# Nanobody design against a Micromonosporaceae type 12 methyltransferase

An aspartate in a loop of the target, a type 12 methyltransferase from Micromonosporaceae, marked the site addressed by this 121-residue nanobody. All structures and binding effects here are computed predictions and may be mistaken.

Target sequence: MRAALGVFGRALQHAAIGDDSVVDLMSVSGDTLLRMDAAHWCGQPRPGDDTIVTSCSGSTLDVGCGPGRLVSALAQQGVAALGIDISGEAIAQARERGAAARLCDVFARVPDSGWWKHVLLADGNIGIGGHPARLLQRCRRLLRPSGTIIVEIGSPGSGTWRHPVRLRHNGLDSPPFWWAAVAADDLEPIAHEADLAVATHWASAGHWFARLRAQN

Starting nanobody: QVQLQESGGGLVQPGGSLRLSCAASGRFFGIQGMSWFRQAPGKEREFVAVAKLDDGRLFYADSVQGRFTVSRDDAKNTVYLQMNSLKPEDTAVYYCAITESRFMRPRYDYWGQGTQVTVSA

Backbone model:
Amino acid sequence: MRAALGVFGRALQHAAIGDDSVVDLMSVSGDTLLRMDAAHWCGQPRPGDDTIVTSCSGSTLDVGCGPGRLVSALAQQGVAALGIDISGEAIAQARERGAAARLCDVFARVPDSGWWKHVLLADGNIGIGGHPARLLQRCRRLLRPSGTIIVEIGSPGSGTWRHPVRLRHNGLDSPPFWWAAVAADDLEPIAHEADLAVATHWASAGHWFARLRAQN
Amino acid sequence: QVQLQESGGGLVQPGGSLRLSCAASGRFFGIQGMSWFRQAPGKEREFVAVAKLDDGRLFYADSVQGRFTVSRDDAKNTVYLQMNSLKPEDTAVYYCAITESRFMRPRYDYWGQGTQVTVSA
């Protein structure tokens, strides 16, 4: 992911001024895996955001917060929330809109580790680090004992994979980096590998979500 | 080429039961699962259930959890959907689908023709 920060940051800058903000996630062979619009991260509510916000009943860490869309939505509902991201441009945009955000790698030191009521992985961020079970295990360690992870996942049958990928924006490709995707029908064994159980899952407006808790 | 044939649909009273079958024939390479979808008039097709072929796991949409059971018979290449406690909201055309593992993108490559389920008083 660090290798892609230049391309990602430029897409965010273009989104902020209303320019072309399309970012493609590419396989190393050149196939488009996913088309994204960075403008969707820049503060307008998305379908399904309400179910995420109502799932977070206490202090929430938004991992891969981007420009702070969900941090802002949580704050509006009175939830204490902090966003973390490794993109300096994302953090700058989040702070400009008044969202609490820190430049922070989830795999390094994280504020209030072991005390979060909820950890949020939205917008495909289960793919951070290219190893979903490792990421989930890390996020579990950030939670207080009764805390939960709220994760956005792909629709059933959408595919579960780990591959080297590149970002493409305005015809420019990033260096390759590892990424992953998890479909809803594959989540349970991955969660179990991280010593988590799937407590609930749901769909809203075409988006799929799950709540994960520590295995007893 | 894979061919899918659904059967078992019909008209049933609320609270009733039906059992759908989907028989698959043809070549199967890297199939991840056999799934059920449904489509009500004026609505988008929605996922119902899947039987995973690699490890036998079952996964259900929350709207049918506890009422529907998916199972399979590997010897017959057939998946079943046992639908209990049927409600008028379950009225739809039910489709069987298969996803192959050759692609990194979400794909349902093969679909049956569908079977109508109608739940009415």

Numbering runs sequentially along each chain and follows no antibody scheme. The aspartate was D185. In the starting model, the binder's K52 formed salt bridges with it and with neighbouring D186. R57, also in CDR2, hydrogen-bonded to the D185 backbone, paired with D186 and rested on the target's P189. The binder's F59 lay against P156, A184, D185, H201 and W208, flanked by framework residues F47 on P156 and Y60, whose backbone hydrogen-bonded to H201. CDR3 reached the target's P156 to S158 stretch, along with T32, L33 and H163.

At each step, a script mutated the incumbent, the best design so far. All mutations are in the binder.

Step 1. For this binder, G33K+T99L was predicted to hinder binding greatly. G33 in CDR1 had made no steady contact, and T99 in CDR3 had only grazed the target's G157. The variant could not be placed with confidence, so contacts offered no explanation, and the starting design remained the incumbent.

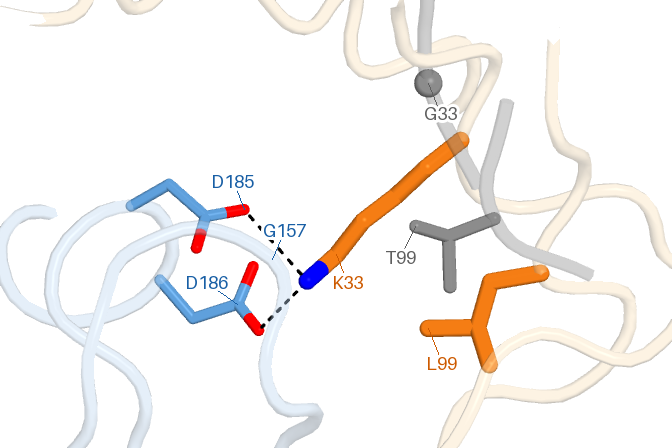
G33K+T99L near target G157, D185 and D186, with old side chains in gray, new ones in orange and target residues in blue. The close-ups each come from a single predicted structure, whose polar contacts are dashed; the description keeps to bonds found in a majority of the models.

Step 2. Predicted binding after T99L+F103N was stronger, and this became the incumbent. L99 settled against the target's G157, while position 103 in CDR3 had no stable contact before or after. Leucine may cover the exposed backbone of a glycine better than the shorter, polar threonine, though neither mutation was isolated. The gain came despite the loss of P106's contact with target S158 and Y108's hydrogen bond to the P156 backbone. It also cast suspicion on G33K in step 1.

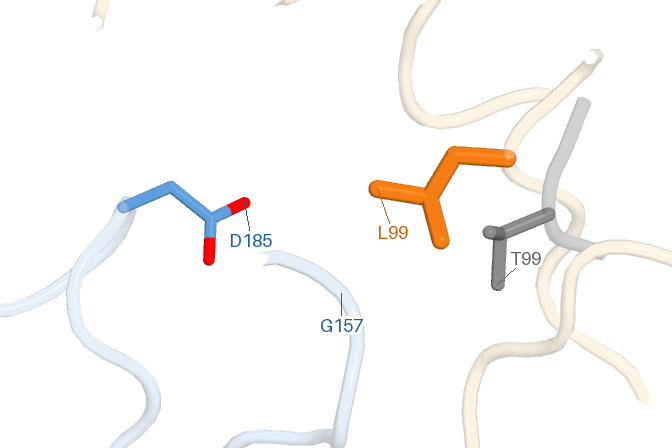
T99L with target G157 and D185.

Step 3. The predicted change in binding for R57L+R105V was a large decrease. No reliable pose emerged, and the incumbent stayed. Leucine could supply neither R57's salt bridge to target D186 nor its hydrogen bond to D185. R105 in CDR3 had been hydrogen-bonding to the target's L33 backbone, which a valine side chain cannot do.

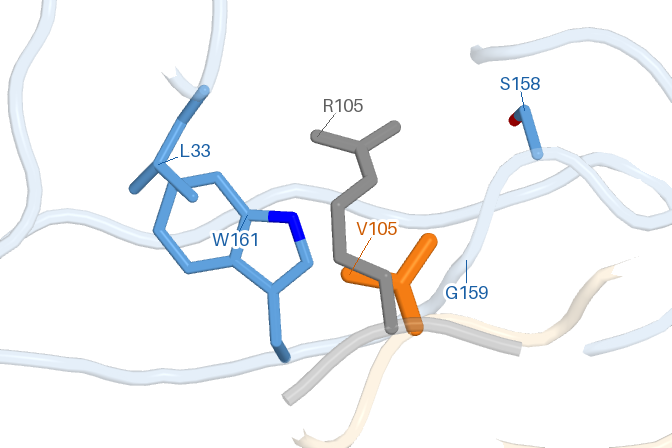
R105V laid onto the earlier pose, with target L33, S158, G159 and W161.

Step 4. Under R57G+M104L, the modelled interface became much weaker, and the variant was dropped. Glycine removed the side chain that had engaged target D185, D186 and P189, while branched leucine replaced the flexible methionine lying on H163. With the binder's placement uncertain, the two effects could not be separated.

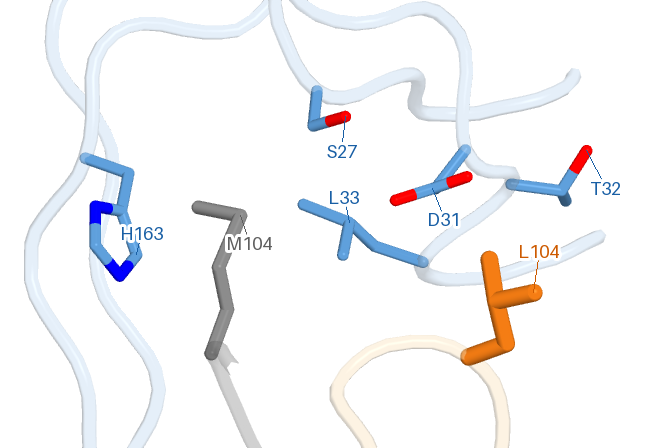
M104L laid onto the earlier pose, with target S27, D31, T32, L33 and H163.

Step 5. With F59W+Y108H, the binder's predicted hold loosened, so the incumbent stood. W59 kept the target's P156, A184 and D185 but lost H201 and W208, and the adjacent Y60 lost its hydrogen bond to H201. H108 sat on G157 as tyrosine had. The losses clustered around position 59, suggesting that the larger indole fitted poorly there.

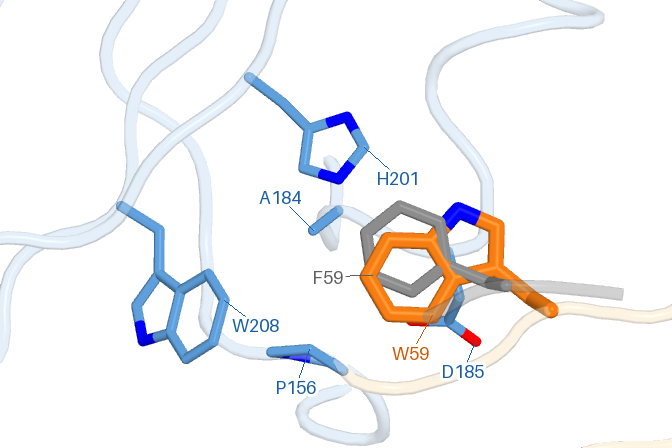
F59W with target P156, A184, D185, H201 and W208.

Step 6. R57G+M104K was likely, relative to the incumbent, to be highly detrimental to binding. It gave no dependable pose and was discarded. A charged lysine replaced the methionine on target H163, and that distant positive charge apparently could not compensate for losing the arginine at D186.

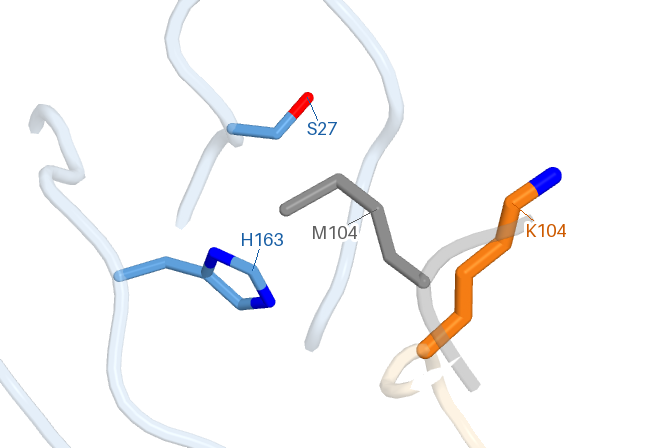
M104K laid onto the earlier pose, with target S27 and H163.

Step 7. R57I+Y108D was predicted to hinder binding severely and was not kept. The binder's position was unresolved. Isoleucine retained some nonpolar bulk but none of R57's polar bonding to target D185 and D186, and aspartate put a small, charged group where a ring had covered G157.

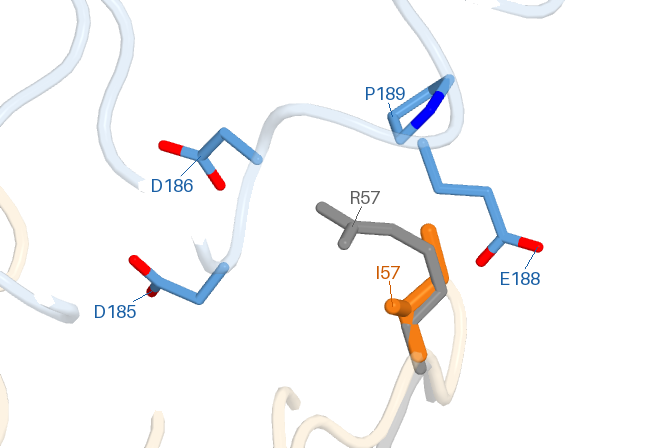
R57I laid onto the earlier pose, with target D185, D186, E188 and P189.

Step 8. Computed binding after P106T+Y108F was far weaker, leaving the incumbent in place. P106 had rested on the target's G159 and Y108 on G157, but the variant had no credible pose. Removing proline may have loosened CDR3, although the lost tyrosine hydroxyl could also have mattered.

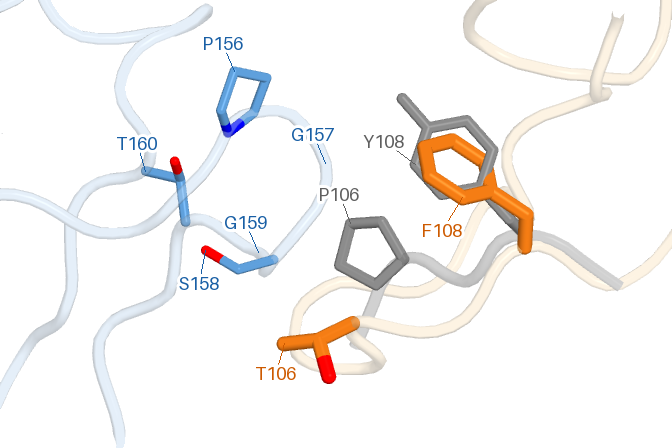
P106T+Y108F laid onto the earlier pose, with target residues P156 to T160.

Step 9. The predicted change for L99V+Y108L was a steep fall in binding, and the variant was set aside. Both original side chains had lain against target G157, and both replacements were smaller. They may have left that backbone poorly covered, but the model was too uncertain to show it.

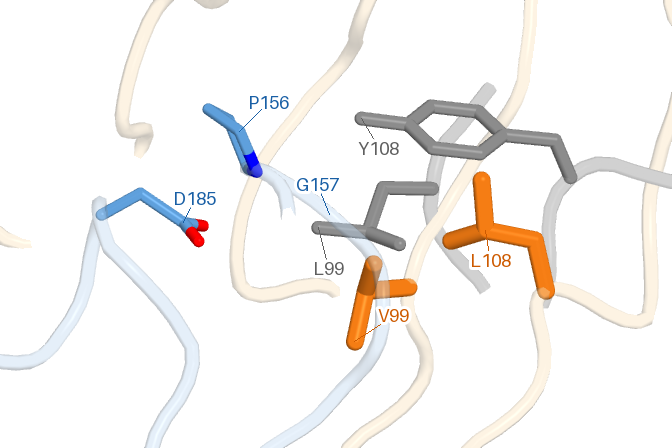
L99V+Y108L with target P156, G157 and D185.

Step 10. Under R57K+P106R, the interface was expected to become much weaker, so the incumbent held. No convincing pose was found. Lysine kept the charge that had paired with target D186 but lacked arginine's reach and flat, hydrogen-bonding tip. The exchange of the compact proline on G159 for a long, charged residue could equally have been responsible.

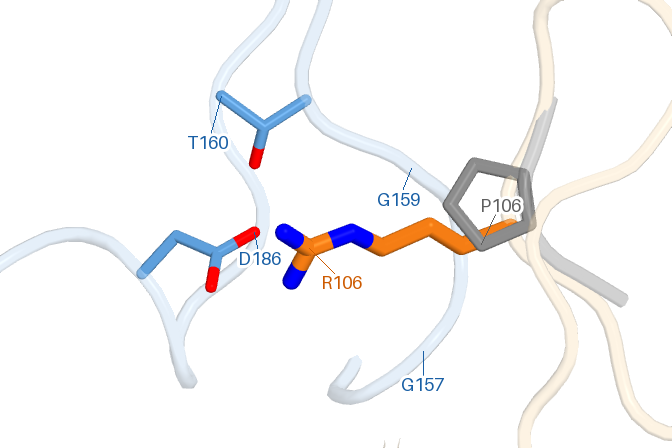
P106R laid onto the earlier pose, with target G157, G159, T160 and D186.

Step 11. With R57G+R105P, the computed hold on the target loosened sharply, and neither mutation was retained. The arginines that had bonded to target D185, D186 and L33 were both gone, and proline also constrained the CDR3 backbone. The binder could not be positioned reliably.

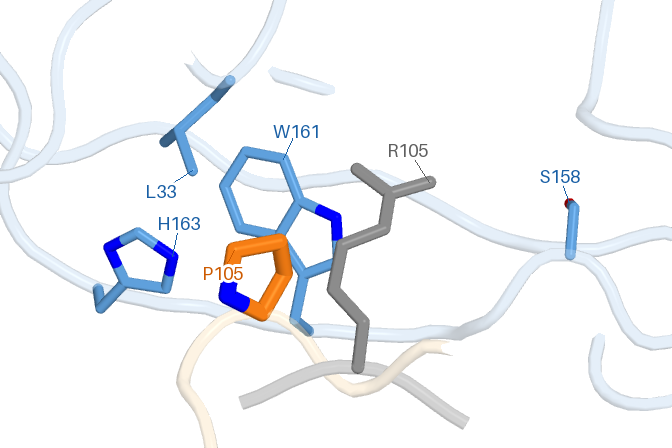
R105P with target L33, S158, W161 and H163.

Step 12. F59Y+Y108F was predicted to be very detrimental relative to the incumbent, which stayed. The pair merely added a hydroxyl to the ring lying among target P156, H201 and W208 and removed one from the ring on G157, yet no trustworthy pose remained. Position 59 may have had no room for a polar addition, but Y108F, shared with step 8, was also a suspect.

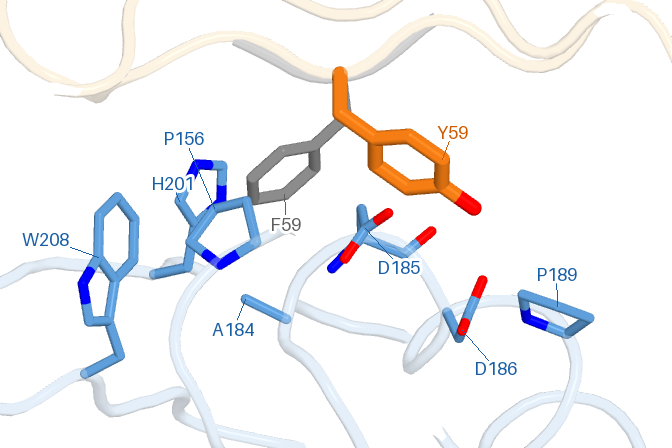
F59Y laid onto the earlier pose, with target P156, A184, D185, H201 and W208.

Step 13. For this binder, Q32S+R57G was predicted to hinder binding heavily and was rejected. The variant lacked a well-defined pose. Since Q32 in CDR1 had no lasting target contact, the loss of R57's bonds to D185 and D186 was the more plausible cause.

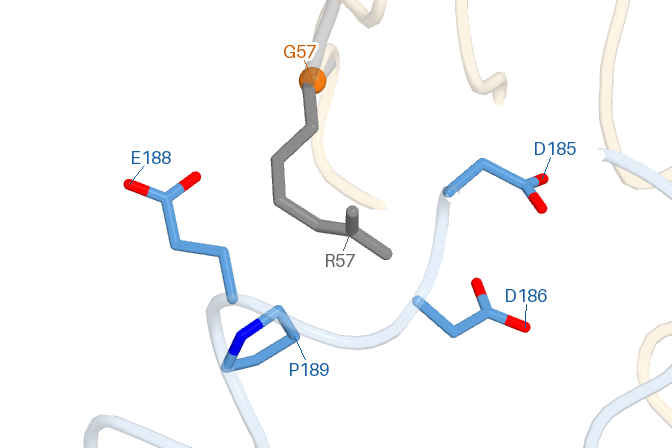
R57G laid onto the earlier pose, with target D185, D186, E188 and P189.

Step 14. Modelled binding after R57G+P106G was weaker, and the incumbent stayed. The binder shifted, with G57 making no steady contact and G106 hydrogen-bonding through its backbone to target S155 where proline had rested on G159. The binder's E44 gained a hydrogen bond to the A205 backbone, F47 met W208 and V50 met G157, but F59 lost A184, H201 and W208. Added flexibility may have allowed this alternative fit, which only partly made up for the losses.

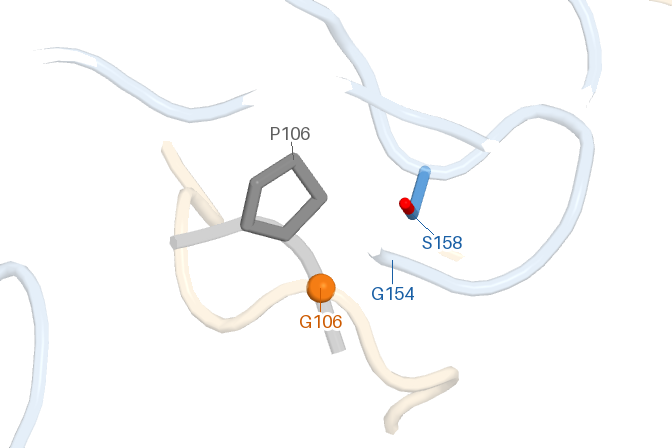
P106G with the old binder laid onto the new pose, near target G154 and S158.

Step 15. The computed change in binding for R57Y+R105Y was a large decrease, and the variant was dropped. Its placement was unreliable. Tyrosine can donate a hydrogen bond, but it is uncharged and stiffer than arginine, so it probably substituted poorly at target D186, at the L33 backbone, or at both.

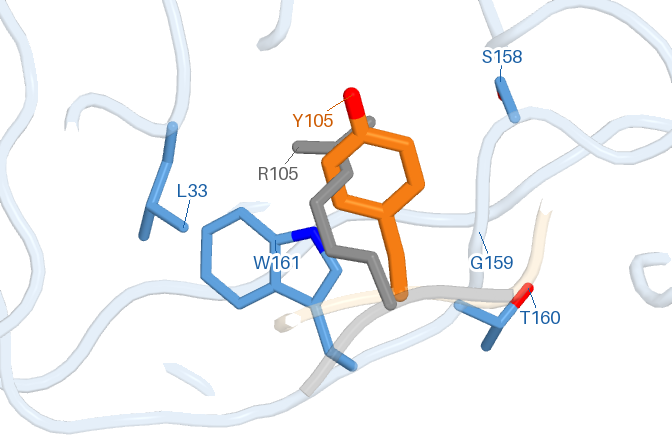
R105Y laid onto the earlier pose, with target L33, S158, G159, T160 and W161.

Step 16. Under G30S+D54S, the predicted interface became much stronger, and this variant became the incumbent. Neither position, in CDR1 and CDR2 respectively, touched the target steadily before or after. The binder's K52 gained close packing against D185, which alone hardly explained so large an effect. Removing D54's negative charge may have eased the approach to target D185 and D186, or S30 may have steadied CDR1.

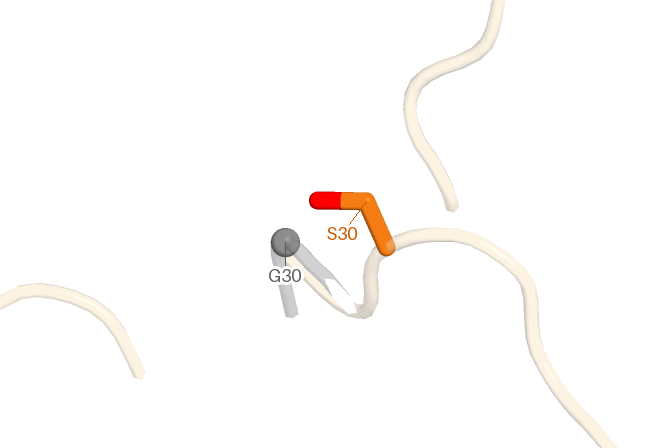
G30S, with no target residue close enough to be drawn.

Step 17. With M104L+P106G, the binder's expected hold loosened greatly, so the step 16 design stayed. M104 had no steady contact in that incumbent, whereas L104 lay against target L33 and W161. G106 only brushed G157, S158 and G159. The new hydrophobic contact apparently did not offset the loss of proline's packing and rigidity, though the leucine may have carried a cost of its own.

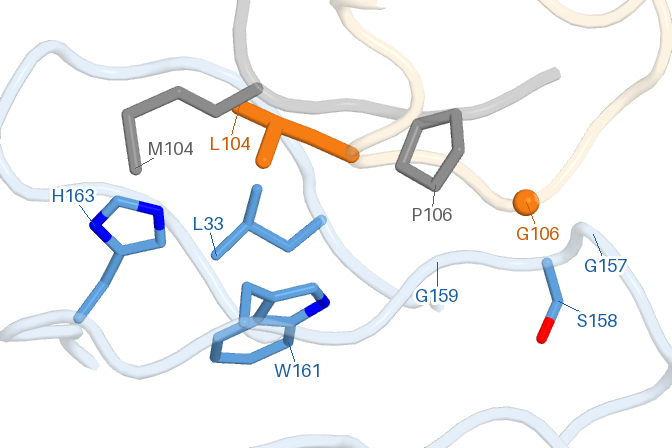
M104L+P106G with the old binder laid onto the new pose, near target L33, G157 to G159, W161 and H163.

Step 18. G33K+M104L was likely, relative to the incumbent, to be highly detrimental to binding, and was not adopted. Neither original residue had a stable contact, and the variant could not be confidently placed. Together with step 1, this suggested that binder position 33 had little room for lysine, although M104L had also appeared only in poorer designs.

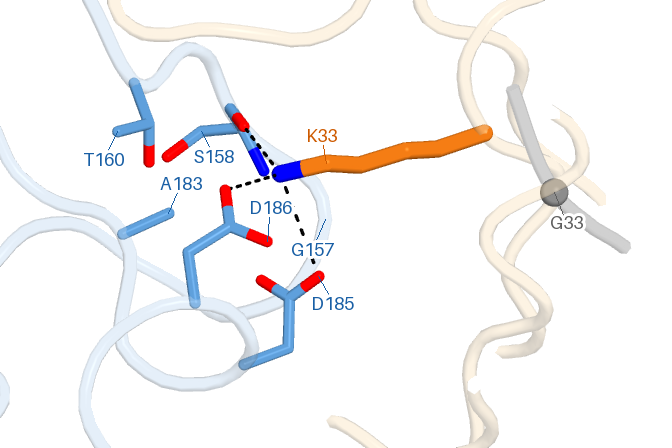
G33K with target G157, S158, T160, A183, D185 and D186.

The best design overall was that of step 16, carrying G30S+D54S+T99L+F103N. Its predicted binding was far better than that of the start, with moderate confidence in the modelled interface.

Final nanobody: QVQLQESGGGLVQPGGSLRLSCAASGRFFSIQGMSWFRQAPGKEREFVAVAKLSDGRLFYADSVQGRFTVSRDDAKNTVYLQMNSLKPEDTAVYYCAILESRNMRPRYDYWGQGTQVTVSA

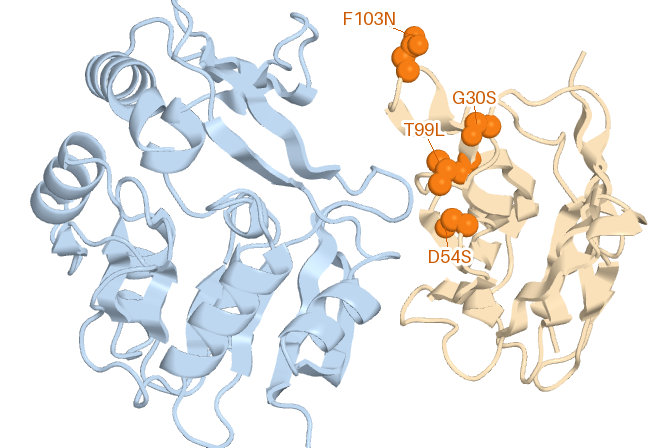
The final complex, with the target in pale blue, the binder in pale orange and the side chains that differ from the start as orange spheres.

For this target, the predictions favored positive charge facing D185 and D186, supplied by the binder's K52 and R57. Every replacement of R57, including lysine, fared worse, though always alongside another mutation. The target's P156, A184, H201 and W208 surface suited phenylalanine at binder position 59 over tryptophan or tyrosine, supported by F47 and the Y60 backbone. The glycine-rich loop favored close, nonpolar cover, with L99 on G157 and P106 on G159.

Away from direct contact, the predictions favored S30 with S54, and N103 accompanied the gain with L99. They argued against lysine at binder position 33 and against replacing M104, R105, P106 or Y108 with the residues tried. Because mutations always came in pairs, each single-position preference remains an inference.